A tryptophan, the only one in the site, sat on a strand near the start of the target chain, next to a helix rich in alanine. The target was a 3-hydroxylacyl-ACP dehydratase from Pseudomonadota, and the binder was a nanobody, numbered here sequentially along its chain. All structures and rankings were computed, and none was tested by experiment.

Target sequence: MCLLDMVELWSKSEIVCRTSSHRFPDNPLRANGALGIGNGIEYAAQAMAVHGALLADQDETPAVGYLTSVRDVHWQRTRLDDISSDLTIRAERISGNNINILYNFAVLAEGATLLTGRASVMLNTENL

Starting nanobody: QVQLVESGGGLVQPGGSLRLSCAASGFTSSIIATGWYRQAPGKQRELVARFVRGGITNYADSVKGRFTISGDNAKNTVYLQMNSLKPEDTAVYYCNALSLSADGPYSVYRYWGQGTQVTVSS

Predicted starting complex, target first:
Amino acid sequence: MCLLDMVELWSKSEIVCRTSSHRFPDNPLRANGALGIGNGIEYAAQAMAVHGALLADQDETPAVGYLTSVRDVHWQRTRLDDISSDLTIRAERISGNNINILYNFAVLAEGATLLTGRASVMLNTENL
Amino acid sequence: QVQLVESGGGLVQPGGSLRLSCAASGFTSSIIATGWYRQAPGKQRELVARFVRGGITNYADSVKGRFTISGDNAKNTVYLQMNSLKPEDTAVYYCNALSLSADGPYSVYRYWGQGTQVTVSS
């Protein structure tokens, strides 16, 4: 399931997405009727995948991405499903090459930071 | 099963206009971006215009101000209005769709149409 509703902006170094899917009762990430804050990492991972695909401006095969590490995770809430406004998902590329990419990510609502962290992504492109 | 169907190609004189359409069907996952690529003989396929979910558009420098992409997310249809056509715009134009699969580890798939010929010639 695509958790993201839209791309608000993107550039070489960042992507910003918006979503309302955290409020959907049938969201597949819910456990016991709630969407825990840790699922914000899943939202960020999808934003990073979209960013990588948009940056890959060529017509070759799609890149398969792996989230290889997540670190420095901080949060201000325990759950997402009770937030009435849309979520903003931001991912900023810090460093990397065409194979290994480091991102800062954030999940926000109404300008307030709910979750932040740093993630490493490895792309399964032709390994050269 | 996924289908992208292009229409609107043809022969036109320099300075003329064409409108390409691409109808997408059979997608079970979210379409993130749709767009147009072109390939002239002896050249690599290149991005012409992209319509990103949410309304963002991107254009190749060579077509900015002459081409306009638009889309209707509800109909999974993308249009390319091509004005002030030049001989260097001659190419096969391919519709493309970018779809996100939530399969871990987050695969992104590209789908292609069969192409429609645009020829700009006196």
């Amino acid at each position: 399931m695509c958790l993201l509703d839209m791309v608000e902006l993107w550039s070489k170094s960042e992507i910003v997405c918006r979503t309302s899917s955290h409020r959907f009762p049938d969201n597949p990430l819910r456990a016991n009727g709630a969407l825990g804050i840790g699922n914000g990492i899943e939202y960020a991972a999808q934003a990073m995948a979209v960013h990588g695909a948009l940056l890959a401006d060529q017509d070759e095969t799609p890149a398969v991405g792996y989230l290889t590490s997540v670190r420095d995770v901080h949060w201000q809430r325990t759950r997402l499903d009770d937030i009435s406004s849309d979520l903003t998902i931001r991912a900023e590329r810090i460093s990397g090459n065409n194979i290994n990419i480091l991102y800062n990510f954030a999940v926000l609502a109404e300008g307030a930071t709910l979750l932040t962290g740093r993630a490493s992504v490895m792309l399964n492109t032709e390994n050269l | 099963q996924v289908q992208l169907v292009e229409s609107g190609g043809g022969l036109v004189q320099p300075g003329g206009s064409l409108r390409l359409s691409c109808a997408a069907s059979g997608f079970t996952s979210s379409i993130i971006a749709t767009g147009w690529y072109r390939q002239a003989p002896g050249k690599q396929r290149e991005l012409v215009a992209r319509f990103v979910r949410g309304g963002i558009t991107n254009y190749a420098d060579s077509v900015k101000g002459r081409f306009t992409i638009s889309g209707d997310n509800a109909k999974n249809t993308v249009y390319l209005q091509m004005n002030s056509l030049k001989p260097e715009d001659t190419a096969v134009y391919y519709c493309n769709a970018l779809s996100l699969s939530a399969d871990g580890p987050y695969s992104v798939y590209r789908y292609w149409g069969q192409g429609t010929q645009v020829t700009v010639s006196s």

The starting design was the first reference. Its CDR2 lay along the target strand from Asp5 to Trp10, and its CDR3 covered the helix from Glu42 to Ala53. Every swap was made in the binder.

The first step, R53M with Y109W, ranked about level with the reference and was set aside. In CDR2, Met53 lost arginine's hydrogen bond to the backbone of target Asp5, but lay along Asp5, Met6 and Val7 and kept the main-chain bond to Val7. That packing may have compensated. The binder's Trp109 found no steady contact.

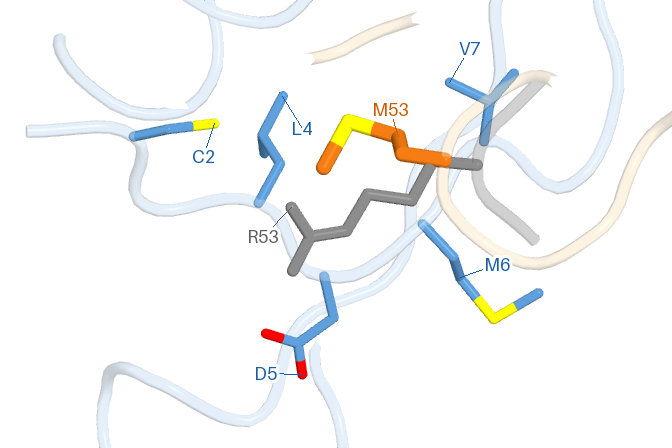
R53M beside target Asp5, Met6 and Val7, with the old side chain gray, the new one orange and target residues blue. These views use one predicted model apiece and draw its polar contacts as dashes; only those that persist from model to model count as bonds in the text.

Pairing R53M with P105L also left the ranking unchanged. Met53 behaved as before, while in CDR3 Leu105 kept proline's contact with target Tyr66 but lost Val64. Neither swap was kept.

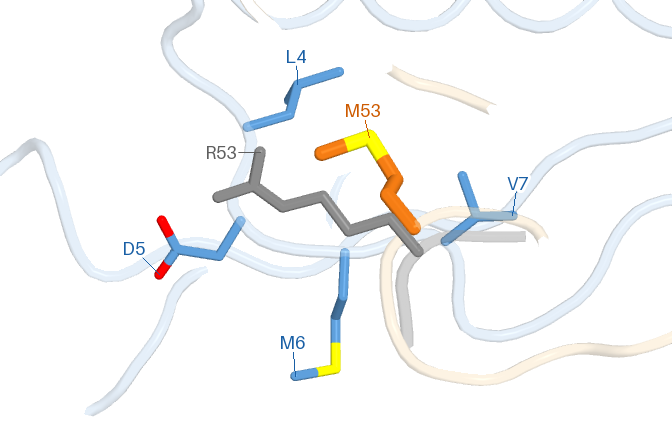
R53M with target Leu4 through Val7.

With I56L and V108I, the design ranked better and became the reference. Leu56 in CDR2 still covered target Val7, Glu8 and Leu9, though no longer Trp10. Ile108 in CDR3 stayed on target Ala53, left Ala49 and formed a main-chain hydrogen bond with Ala63. Both swaps preserved hydrophobic character, so a finer fit was plausible, but neither could be credited alone.

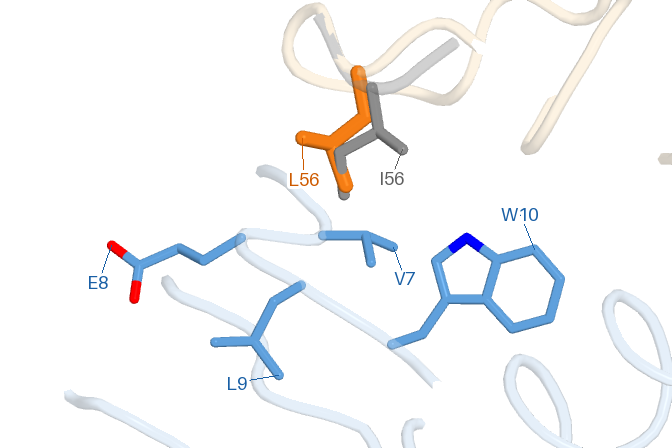
I56L against target Val7 through Trp10.

V52S, L56N and L98Y together ranked far worse, and the binder could not be placed reliably. Its Val52 had touched target Val7 and Leu54, Leu56 the strand, and Leu98 the helix at Ala53. Making the first two polar probably spoiled a hydrophobic patch, and tyrosine may have crowded the helix.

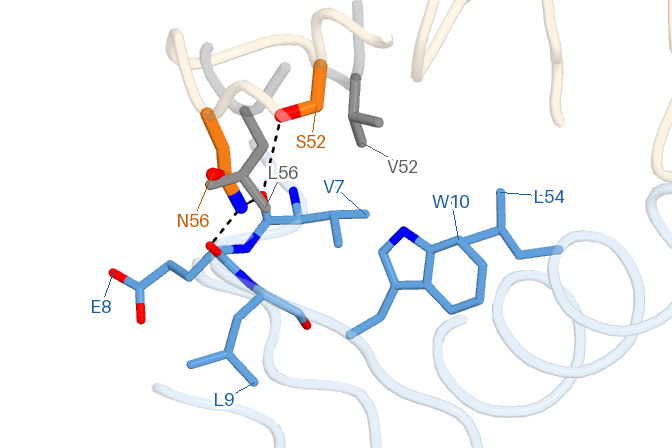
The L56N and V52S positions near target Val7, Trp10 and Leu54.

A102G with Y106I, both in CDR3, made no clear difference and was not adopted. Ile106 held target Ala45 and Gln46 and the main-chain bond to Gly65, but gave up Ala49 and tyrosine's hydrogen bond to Glu42. That bond therefore seemed dispensable. Binder position 102 only grazed the target either way.

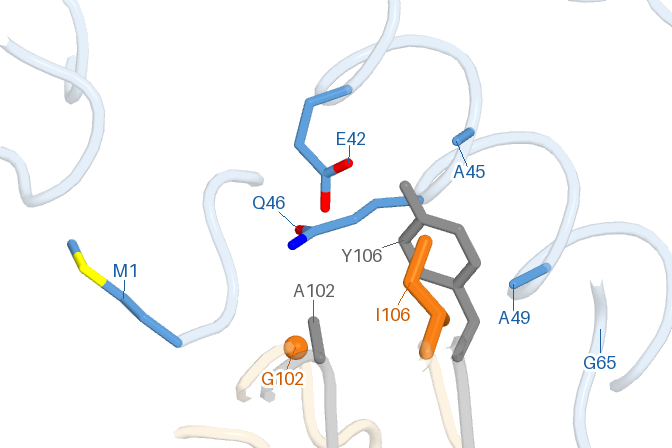
Y106I and A102G with target Met1, Glu42, Ala45 and Gln46.

Combining A102G with R110M gave a design expected to be a much weaker binder, with no dependable pose. Arg110 in CDR3 had donated a hydrogen bond to the backbone of target Ala56, which methionine's side chain cannot do. Since A102G had just been tolerated, losing the arginine was the likelier cause.

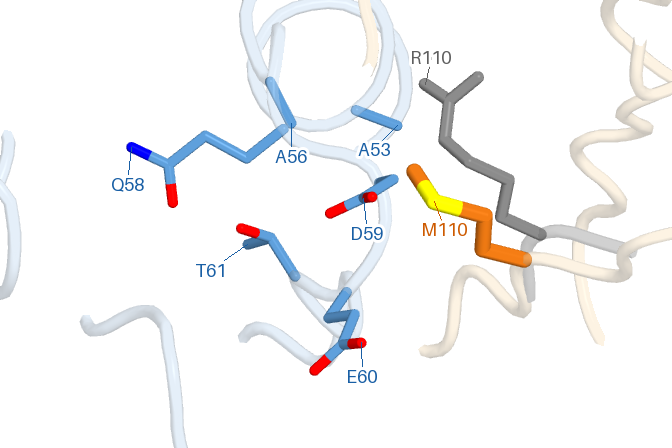
The R110M position near target Ala56, Gln58 and Asp59.

The next step, V52T, G54S and I108R, ranked far below the reference and left the binding mode uncertain. The binder's Gly54 had only brushed target Met6, but Val52 and Ile108 had rested on nonpolar side chains. A charged arginine facing target Ala53 looked especially costly, although the swaps were not separated.

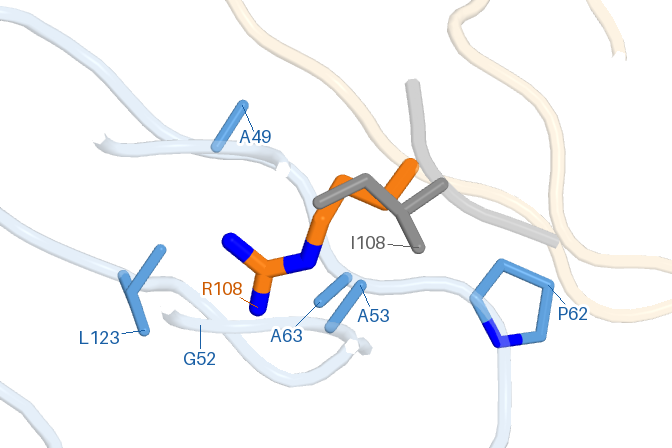
The I108R position near target Ala49, Ala53 and Ala63.

L98P with P105Q ranked worse. The pose shifted, with Pro98 still on target Ala53 and Gln105 losing proline's contacts with Val64 and Tyr66. The binder's Val52 also came off target Leu54. Moving a proline to another position may have reshaped CDR3.

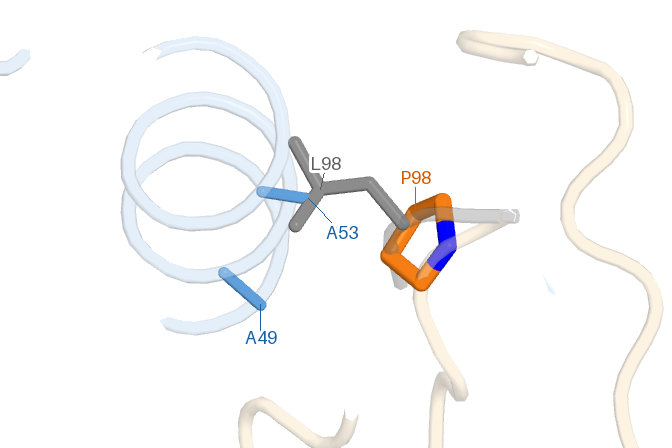
L98P by target Ala49 and Ala53, with the old binder laid onto the new pose.

L100F with Y106I was expected to give a stronger binder, and both swaps were carried forward. In CDR3, Leu100 had only skimmed the surface, whereas Phe100 pressed against target Cys2, Gln46 and Val50. Ile106 covered target Ala45, Gln46, Ala49, Gly65 and Tyr66. As Y106I had brought no gain alongside A102G, the larger ring filling space beside the helix seemed the better explanation.

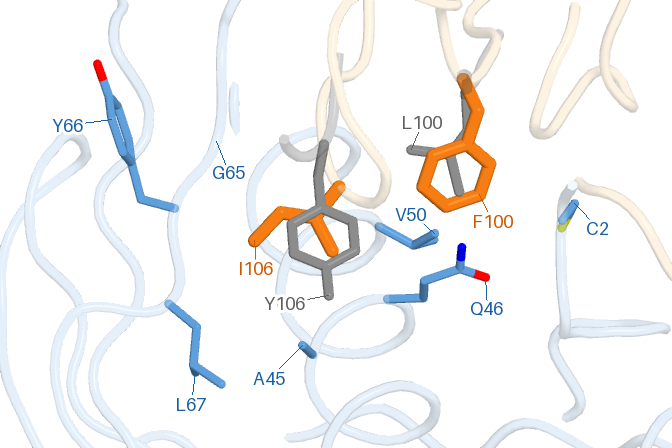
Y106I and L100F with target Cys2, Ala45, Gln46 and Val50.

The reversions L56I, F100L and I106Y ranked far worse. Leu100 retained only target Cys2, losing Gln46 and Val50, while Ile56 touched the same strand residues as leucine had. Tyr106 recovered its hydrogen bond to target Glu42, but this apparently could not offset looser packing on the helix.

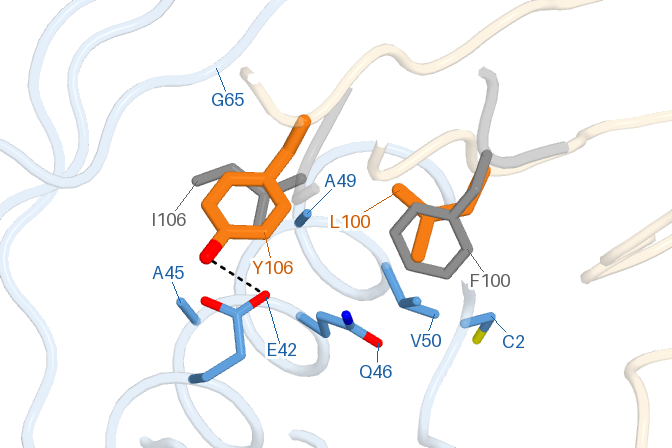
I106Y and F100L with target Cys2, Glu42, Gln46 and Val50.

A design carrying I32V, G104N and I106F ranked better and took over as the reference. Val32 in CDR1 stayed on target Val50, and Asn104, like the glycine before it, made no lasting contact. Phe106 lay on target Glu42, Ala45 and Gln46, leaving Ala49, which Phe100 now covered. The two rings may have shared the helix face well, though no swap was isolated.

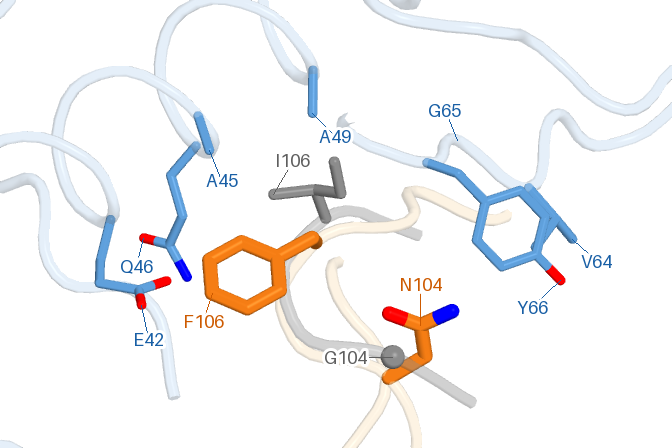
I106F and G104N with target Glu42, Ala45, Gln46 and Ala49.

S30D with R53V was expected to be a weaker binder. Asp30 in CDR1 gained a hydrogen bond to the backbone of target Cys2. Val53, however, kept only the main-chain bond to target Val7, losing arginine's packing on Cys2 and Asp5 and its bonds to the Leu4 and Asp5 backbone. Given that methionine had been tolerated, length may have mattered more here than charge.

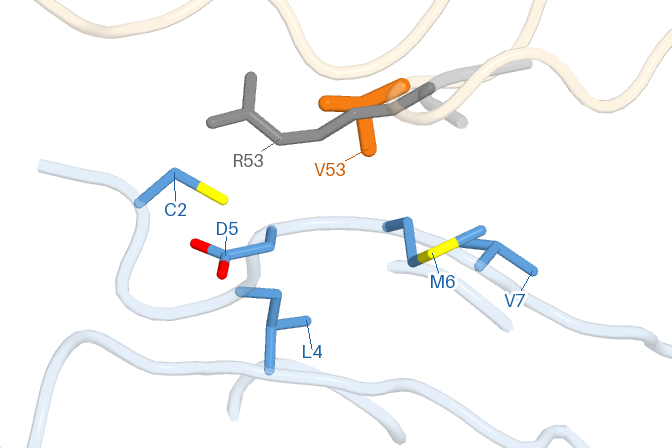
R53V beside target Cys2, Leu4, Asp5 and Val7.

The ranking held steady with T28I, V52I and S107A, so the reference stood. Ile52 added target Trp10 to its contacts with Val7 and Leu54, without evident benefit. The binder's Ile28 stayed clear of the interface, and Ala107 touched target Val64 as serine had.

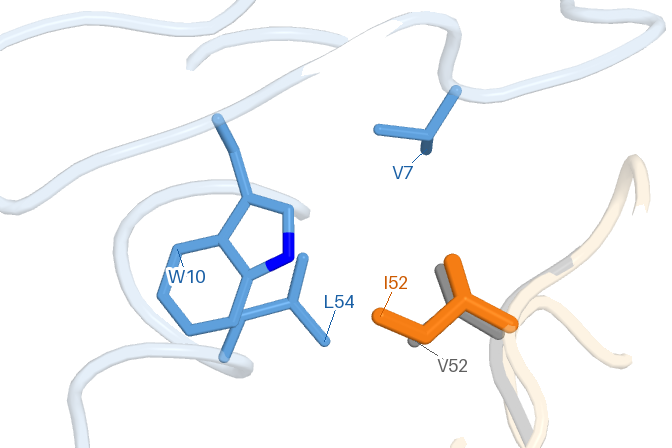
V52I among target Val7, Trp10 and Leu54.

V52I with A102P ranked neither better nor worse and was dropped. Ile52 again reached target Trp10, while Pro102, like alanine, had no stable partner on the target.

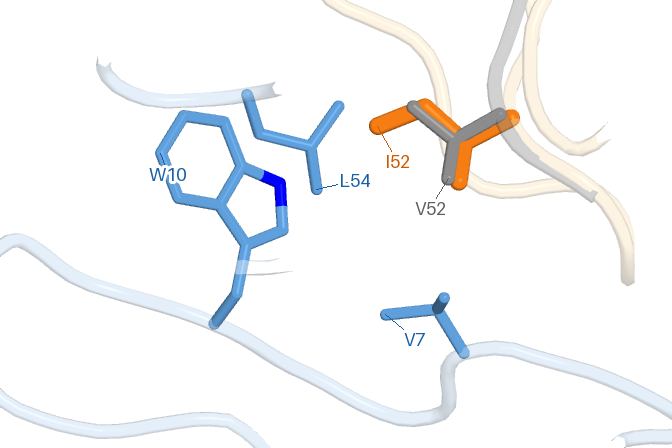
V52I with the target's Val7, Trp10 and Leu54.

Taken together, V52I, A102P and S107A also tied with the reference. Ile52 and Pro102 behaved as before, and Ala107 slipped off target Val64 at no visible cost. The site around binder position 52 seemed to accept an extra methyl group without rewarding it.

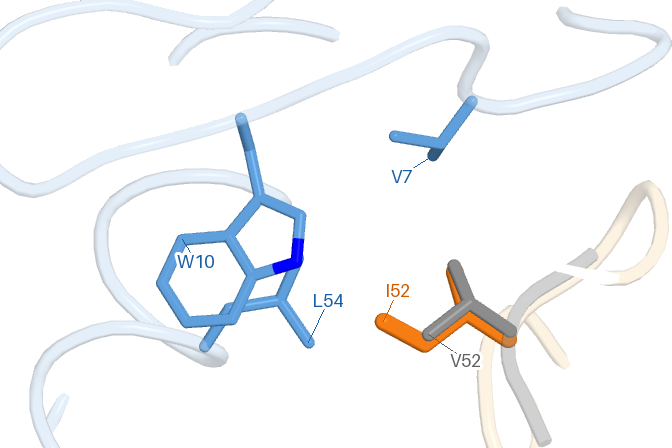
Target Val7, Trp10 and Leu54 around the V52I swap.

F106M with Y109F ranked worse. Met106 left target Glu42 and Gln46 and lay on Ala45, Ala49, Gly65, Tyr66 and Val121, while Phe109 traded target Val64 for Leu128. Tyrosine, isoleucine and phenylalanine at binder position 106 had all covered target Gln46, so the flexible methionine's drift may have been the problem.

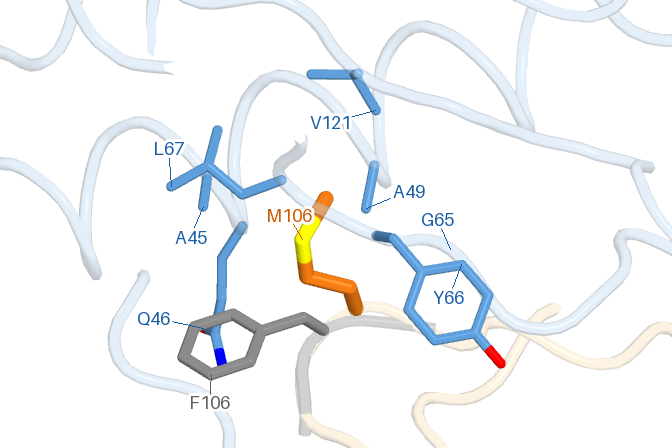
F106M with target Ala45, Gln46, Tyr66 and Val121.

S30R with R110S was expected to weaken binding. Arg30 formed a salt bridge with target Asp5 and a hydrogen bond to the Leu4 backbone, but the binder's Arg53 lost its own hold on Cys2 and Leu4, suggesting that the arginines competed. Ser110 touched target Pro62 and lacked arginine's bond to the Asp57 backbone.

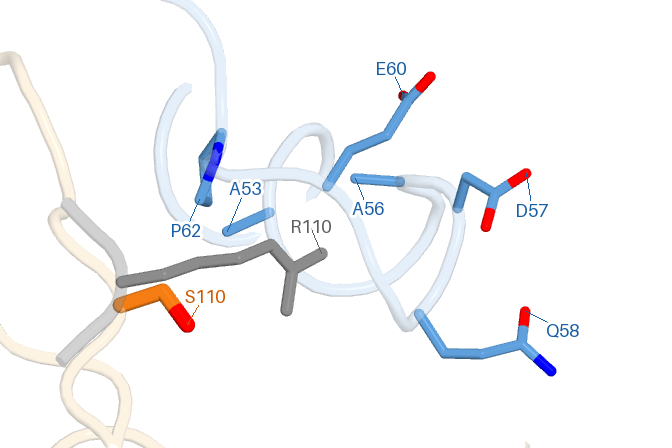
R110S near target Ala56, Asp57 and Pro62.

The best design overall came from the eleventh step and carried I32V, I56L, L100F, G104N, Y106F and V108I. It ranked far better than the start, and its interface was predicted with confidence.

Final nanobody: QVQLVESGGGLVQPGGSLRLSCAASGFTSSIVATGWYRQAPGKQRELVARFVRGGLTNYADSVKGRFTISGDNAKNTVYLQMNSLKPEDTAVYYCNALSFSADNPFSIYRYWGQGTQVTVSS

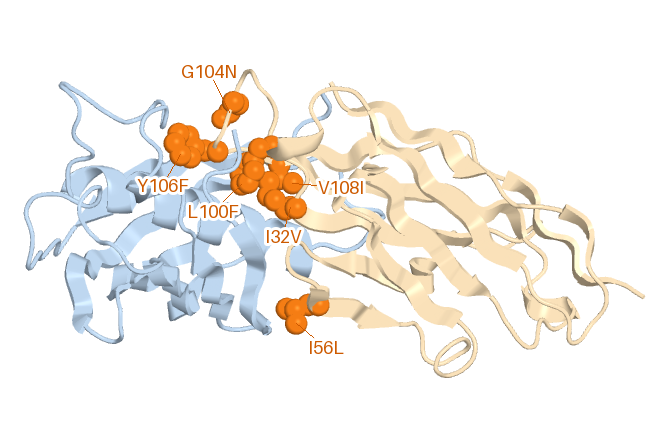
The final complex, with the target pale blue, the binder pale orange and side chains that differ from the start as orange spheres.

The predictions favored hydrophobic cover over the target's helix. On the binder, that meant phenylalanine at 100 against Cys2, Gln46, Ala49 and Val50, phenylalanine at 106 over Glu42, Ala45 and Gln46, and aliphatic side chains at 32, 98 and 108 around Val50 and Ala53. Along the target strand, they favored valine or isoleucine at binder position 52, leucine at 56, and a long side chain at 53, whose main chain bonded to Val7. Arginine at 110 suited the backbone of the target loop at Ala56 and Asp57.

The predictions disfavored designs with polar or charged residues at binder positions 52, 56 or 108, a short residue at 53, tyrosine or proline at 98, methionine at 106, or no arginine at 110. Each of these was tried only alongside other swaps, so the individual blame remained an inference.